# Varying a nanobody against a bacterial dehydratase

The target is a putative bacterial pterin-4-alpha-carbinolamine dehydratase.

Target sequence: MQTQSARLSDEEIQVRLLGISDWQLERGELQSTFSLASFPQAIFFVDAIAHIAEVEQHHPDIGIAYDKVTLRIATHSAGGITEKDFKLARRVNQLWQVLSAL

Starting nanobody, numbered sequentially along the chain: EVQLVESGGGLVQPGGSLRLSCAASGVTVSSYPVGWFRQAPGKGREFVATHRDFKGSERTNYADSVKGRFTISRDNAGNSVYLQMNSLRAEDTAVYYCLFLEVPSDTSDKIYLYWGQGTQVTVSS

Folding the sequences together gives this model.
Amino acid sequence: MQTQSARLSDEEIQVRLLGISDWQLERGELQSTFSLASFPQAIFFVDAIAHIAEVEQHHPDIGIAYDKVTLRIATHSAGGITEKDFKLARRVNQLWQVLSAL
Amino acid sequence: EVQLVESGGGLVQPGGSLRLSCAASGVTVSSYPVGWFRQAPGKGREFVATHRDFKGSERTNYADSVKGRFTISRDNAGNSVYLQMNSLRAEDTAVYYCLFLEVPSDTSDKIYLYWGQGTQVTVSS
């Protein structure tokens, strides 16, 4: 199937958000904040996210406030949220599940 | 099948040095974040060090407790990651695990985090 960044409808977004309940739609972007055990572990989390983003060629806005990491994801070229945004969020959640269990 | 095998642990006196190795098979380490974690008795795994190569820009990150004493490095040709540990202290006693992240470029939503079996480091006089 051809991967294309078609803009999702509001209904499509709300359905997909049910699968990633730790994320919300804020000002047209998927947003979530993650708390790590320490600043170096927050930096490791960010480094791993950066690697995921490079493989996907789709990058979030990343904010770091000490041990907290806030991600904002949208597809600016599509003017909204696309399946690429949800794929990235889901992969971030898999990374988080492993790291939070440490 | 992906495997990470740590080696190089052992018993060493305070102030001594050890070099840990992590040999990877079934996947390359050249493009993915790699790191070392450790687990002391009765504690959870804690972050030790990571190395990444991000479009030719190398970056290392260390836990505060090991900064200046430990050095992480890669040998891409040998598909291995190393942790040089100097000025070892009793609190460095732990099982050390290497970590590898694999991010498939296909349509899958999956990522894979691989842990080695661990190598024991004991710092005791």

Nothing was measured in the lab: every structure and outcome here is a computed prediction.

## 1. Tyr32 to His

Mutating the nanobody's Tyr32 to His in CDR1 gave a variant predicted to bind far worse than the starting design. Tyr32 had rested against the target's His51. The smaller, more polar histidine may have covered that ring less well, but the complex could not be modelled reliably enough to tell. The starting design remained the current lead.

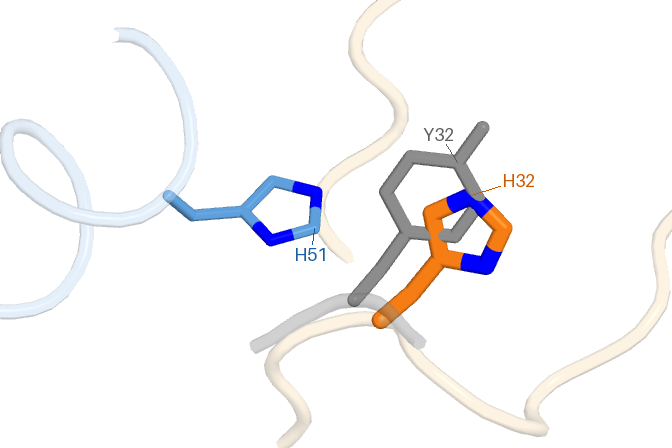
Tyr32 to His beside the target's His51, with the old side chain in gray, the new one in orange and target residues in blue. In every panel, a dashed line is a polar contact in that particular model; the text follows the consensus of the predictions, so the two can differ.

## 2. Phe54 to Leu and Ile111 to Leu

With Phe54 to Leu in CDR2 and Ile111 to Leu in CDR3, the nanobody was expected to be a weaker binder. Leu54 kept phenylalanine's contacts with the target's Ala50 and Glu54 and added His51. Leu111, like isoleucine, lay against the target's Ile52, Arg91, Gln94 and Leu95. Nearby, however, the binder's Leu113 lost touch with Leu95. Even conservative swaps may disturb a neighbor, though neither could be blamed alone. Both were dropped.

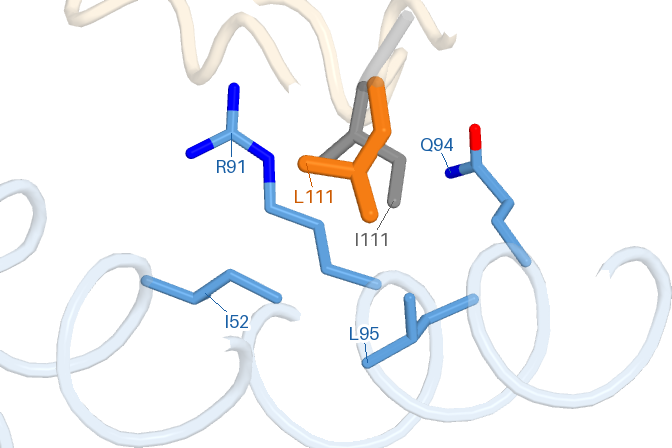
Ile111 to Leu among the target's Ile52, Arg91, Gln94 and Leu95.

## 3. Phe54 to Leu and Leu99 to Ile

Pairing Phe54 to Leu with Leu99 to Ile in CDR3 made predicted binding much worse. The binder's Leu99 had packed against the target's Phe44, and no dependable binding arrangement emerged for the variant. Isoleucine branches closer to the backbone and may have suited that ring poorly, but Leu54 could also have contributed. The current lead stood.

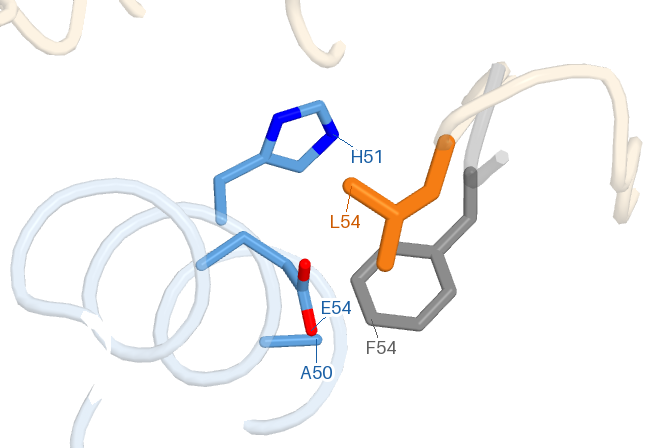
Phe54 to Leu near the target's Ala50, His51 and Glu54.

## 4. Pro33 to Leu

Pro33 to Leu, in CDR1, was predicted to bind better. Proline had touched the target's His51, whereas leucine reached Phe44, Asp47 and Ala48. The longer nonpolar side chain probably filled space along this helix and covered more of the hydrophobic Phe44. This variant became the current lead.

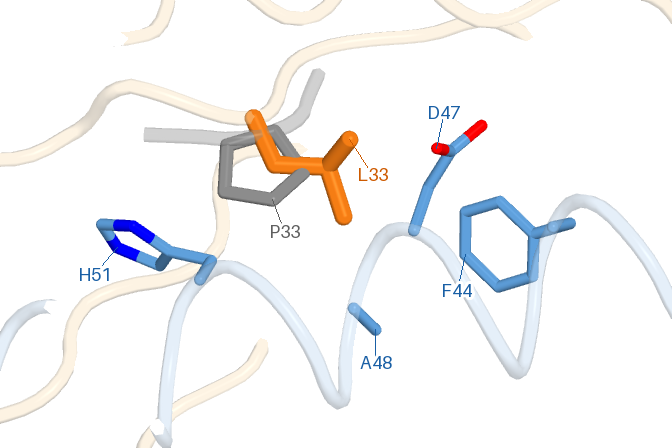
Pro33 to Leu with the target's Phe44, Asp47, Ala48 and His51.

## 5. Ser30 to Tyr and Thr50 to Phe

A far weaker binder was expected from Ser30 to Tyr in CDR1 together with Thr50 to Phe in CDR2. Ser30 had made no consistent contact, while Thr50 already touched the target's Phe44. A bulky ring there may have crowded the interface, although the modelled complex was too uncertain to confirm this or to clear Tyr30. Neither mutation was kept.

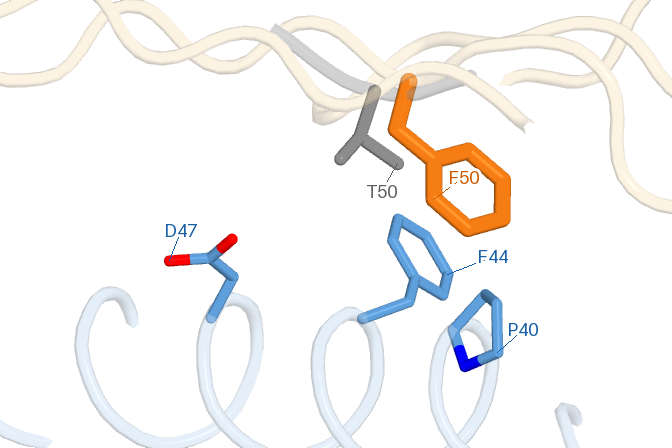
Thr50 to Phe near the target's Pro40, Phe44 and Asp47.

## 6. Phe54 to Trp and Ile111 to Tyr

The variant combining Phe54 to Trp and Ile111 to Tyr was predicted to bind much worse. In the current lead, the binder's Phe54 lay on the target's Glu54, and Ile111 nestled among Ile52, Arg91, Gln94 and Leu95. Both replacements added bulk, so overcrowding was plausible, but there was no trustworthy structure in which to check. The pair was discarded.

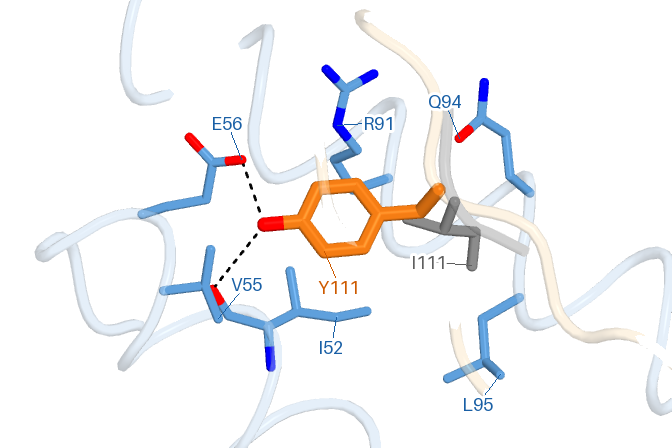
Ile111 to Tyr with the target's Ile52, Val55, Glu56, Arg91, Gln94 and Leu95.

## 7. Arg52 to Tyr and Arg59 to Met

Two CDR2 mutations, Arg52 to Tyr and Arg59 to Met, yielded what was expected to be a much weaker binder. Both arginines had contacted the target's Asp47, Arg59 through a salt bridge. Tyr52 lay against the target's His51 and Glu54 instead, and Met59 made no lasting contact. The binder's Thr50 and Asn61 gained hydrogen bonds to Asp47, but these neutral partners apparently could not replace a positive charge. The current lead was unchanged.

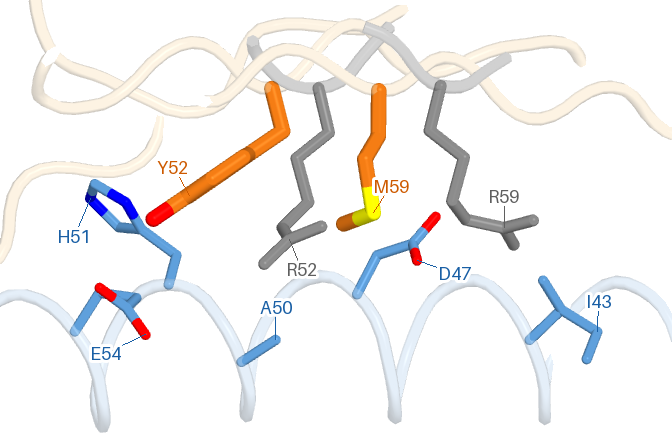
Arg52 to Tyr and Arg59 to Met with the target's Ile43, Asp47, Ala50, His51 and Glu54.

## 8. Tyr32 to Glu and Ile111 to Thr

Tyr32 to Glu with Ile111 to Thr was predicted to bind far worse. Glu32 formed a hydrogen bond to the target's His51, which tyrosine had only grazed in the current lead. Thr111 kept the backbone hydrogen bond to the target's Gln94 but lost isoleucine's packing against Ile52, Arg91, Gln94 and Leu95. Uncovering that patch seemed the likelier cost, though the mutations were not separated. Neither went forward.

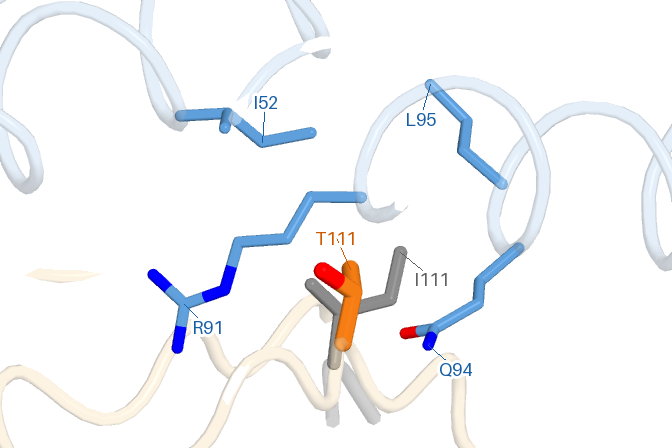
Ile111 to Thr among the target's Ile52, Arg91, Gln94 and Leu95.

## 9. Tyr32 to His and Leu113 to Asn

Combining Tyr32 to His with Leu113 to Asn in CDR3 again gave a much weaker expected binder. His32, like tyrosine, only brushed the target's His51. Asn113 still touched the target's Val98, and the binder's Asp109 gained a backbone hydrogen bond to Arg91. A polar amide is a poor partner for valine, which may have mattered, but His32 had already fared badly alone. The variant was set aside.

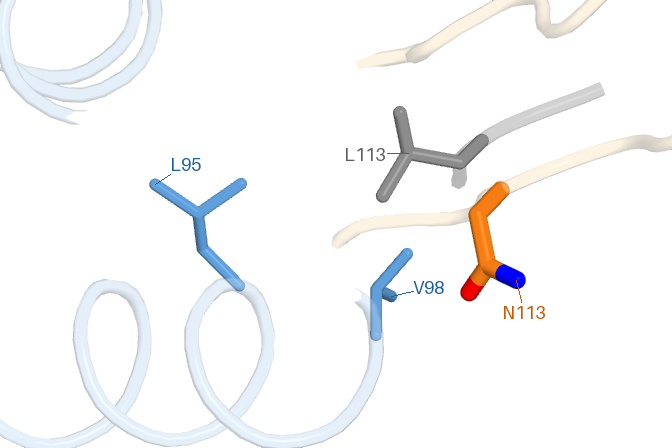
Leu113 to Asn beside the target's Leu95 and Val98.

## 10. Leu113 to Ile

Leu113 to Ile produced a variant expected to be a stronger binder. Where leucine had touched only the target's Val98, isoleucine reached Leu95 too, suggesting that its shape suited this nonpolar pair. The binder's Asp109 also gained the backbone hydrogen bond to Arg91, but that had appeared in the previous variant without rescuing it. Ile113 joined Leu33 in the current lead.

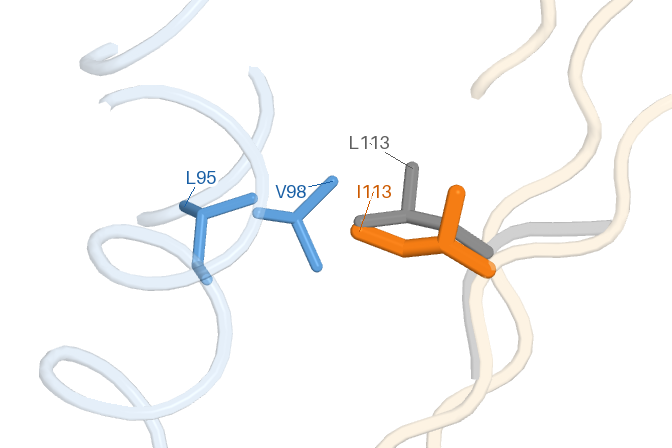
Leu113 to Ile beside the target's Leu95 and Val98.

## 11. Leu101 to Gly

After Leu101 to Gly in CDR3, the nanobody was predicted to bind far worse. Leucine had covered the target's Ala48 and His51, and without it no convincing complex was found. Glycine removes the side chain and frees the backbone, so it may have both left a gap and loosened the loop. Leu101 stayed.

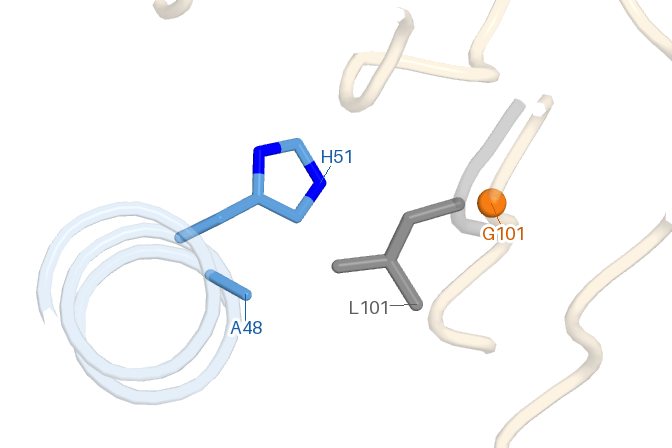
Leu101 to Gly near the target's Ala48 and His51.

## 12. Asp109 to Leu

The CDR3 mutation Asp109 to Leu was expected to make a weaker binder. Aspartate had formed a salt bridge with the target's Arg90 and backbone hydrogen bonds with Arg91 and Gln94. Leucine kept only the Gln94 bond and leaned on the target's Lys87, which lost its hydrogen bond to the backbone of the binder's Ser108. This basic stretch seemed to prefer an acidic partner, and Asp109 was retained.

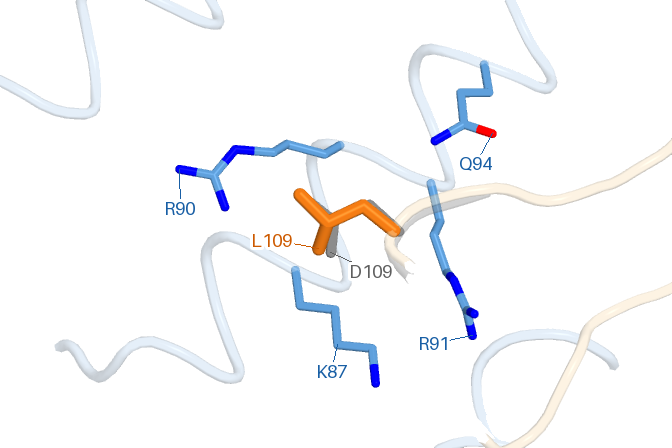
Asp109 to Leu with the target's Lys87, Arg90, Arg91 and Gln94.

## 13. Tyr32 to Lys and Arg52 to Tyr

Together, Tyr32 to Lys and Arg52 to Tyr were predicted to bind better. Lys32 only skimmed the target's His51, where tyrosine had packed. Tyr52 gave up arginine's contact with the target's Asp47 to lie against His51 and hydrogen-bond to it. Unlike variant 7, this one retained the binder's Arg59, which suggested that Arg52 was dispensable while another charge could serve Asp47. The credit could not be divided, and both mutations entered the current lead.

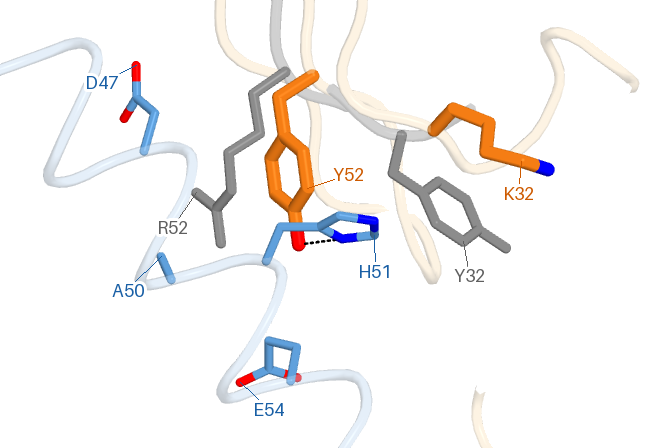
Arg52 to Tyr and Tyr32 to Lys with the target's Asp47, Ala50, His51 and Glu54.

## 14. Lys32 to His and Thr50 to Ser

Lys32 to His plus Thr50 to Ser gave a stronger expected binder. His32 settled against the target's His51, and Ser50 preserved threonine's contact with Phe44. Elsewhere, the binder's Phe54, Leu101 and Ser108 lost contacts with the target's Val55, His51 and Lys87, respectively, so the contacts did not readily explain the gain. His32 had appeared in two poor variants, and its effect may have depended on neighbors such as Tyr52 or Ser50. This became the current lead.

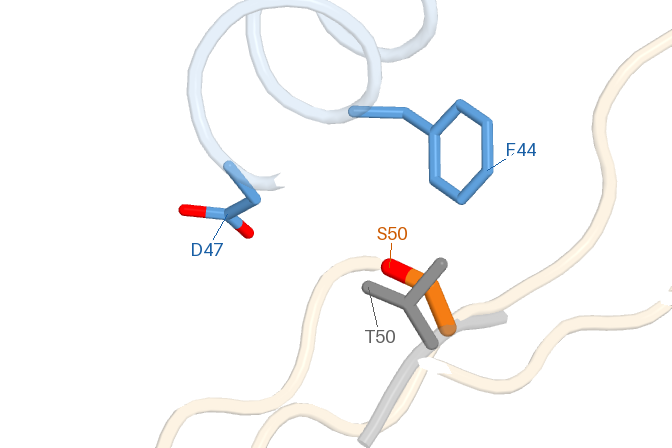
Thr50 to Ser near the target's Phe44 and Asp47.

## 15. Tyr52 to Phe and Ile113 to Met

The nanobody carrying Tyr52 to Phe and Ile113 to Met was predicted to bind worse. Lacking the hydroxyl, Phe52 lost the hydrogen bond and packing with the target's His51 and lay against Asp47. Met113 kept the target's Val98 but exchanged Leu95 for Phe44 and Leu99. Other contacts shifted both ways, including a new salt bridge from the binder's Asp106 to Arg91. Losing either the His51 bond or the Leu95 contact could have outweighed such gains. Both mutations were dropped.

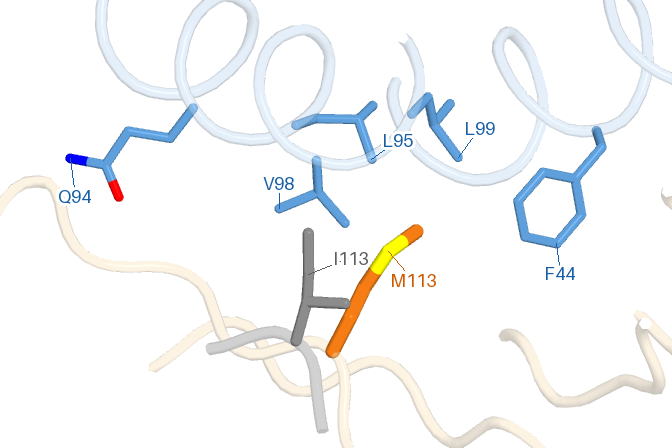
Ile113 to Met with the target's Phe44, Gln94, Leu95, Val98 and Leu99.

## 16. Ser105 to Arg

Ser105 to Arg, in CDR3, left predicted binding about the same. Arginine rested on the target's Val55, which serine had scarcely reached, and the binder's Ile111 gained contact with Ile52. The new charge formed no salt bridge, and the extra packing apparently added little. The current lead kept Ser105.

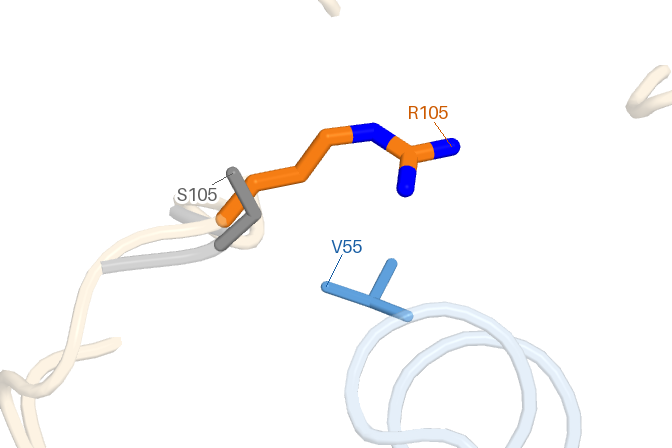
Ser105 to Arg beside the target's Val55.

## 17. Pro104 to Tyr and Ile111 to Thr

A weaker binder was expected when Pro104 to Tyr in CDR3 accompanied Ile111 to Thr. Tyr104 preserved proline's backbone hydrogen bond to the target's Arg91. Thr111 gained a hydrogen bond to the backbone of Arg91 but lost its packing against Arg91, Gln94 and Leu95, and the binder's Asp109 lost its bond to Arg91. As in variant 8, polar bonding seemed a poor trade for nonpolar contact, although losing proline's rigidity may also have hurt. The variant was not adopted.

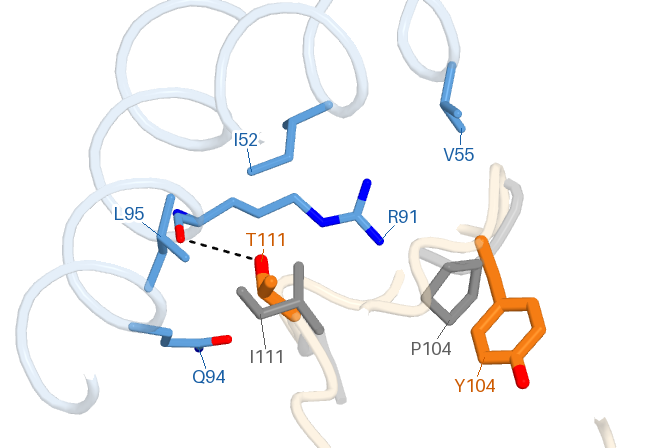
Ile111 to Thr and Pro104 to Tyr with the target's Ile52, Val55, Arg91, Gln94 and Leu95.

## The final design

Variant 14 was the best overall and was predicted to bind far better than the start, with a confidently modelled interface. It carried Tyr32 to His, Pro33 to Leu, Thr50 to Ser, Arg52 to Tyr and Leu113 to Ile.

Final sequence: EVQLVESGGGLVQPGGSLRLSCAASGVTVSSHLVGWFRQAPGKGREFVASHYDFKGSERTNYADSVKGRFTISRDNAGNSVYLQMNSLRAEDTAVYYCLFLEVPSDTSDKIYIYWGQGTQVTVSS

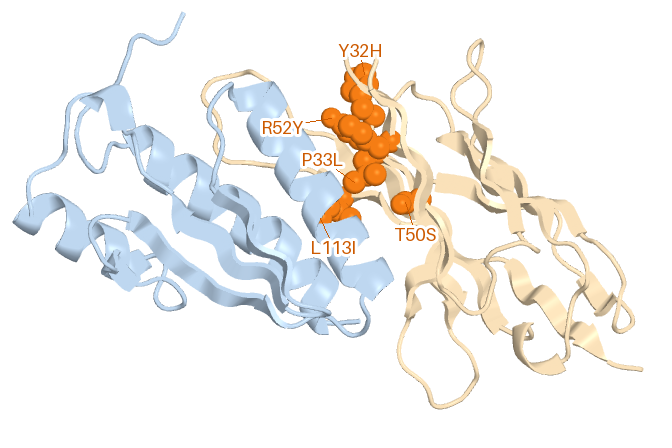
The final complex, with the target in pale blue, the binder in pale orange and side chains that differ from the start as orange spheres.

## What this target wants

The predictions favor close-fitting nonpolar cover for the target's helices. The target's Phe44 and Ala48 were covered by the binder's Leu33, Leu99 and Leu101, with a small residue at position 50 and the framework's Phe37 and Phe47 alongside. The target's Leu95 and Val98 suited isoleucines at binder positions 111 and 113.

The predictions also favor matched polar partners: binder Arg59 for the target's Asp47, and binder Asp109 for its Arg90, amid CDR3 backbone hydrogen bonds to Lys87, Arg91 and Gln94. The target's His51 was best served by the binder's hydrogen-bonding Tyr52, with His32 and Phe54 adding rings, though His32 was favorable only in that later setting.

They argue against removing the binder's Leu101 side chain or the charge on Asp109. More tentatively, since these mutations came in pairs, they discourage removing both CDR2 arginines, adding bulk at binder positions 50, 54 or 111, and placing polar residues at 111 or 113.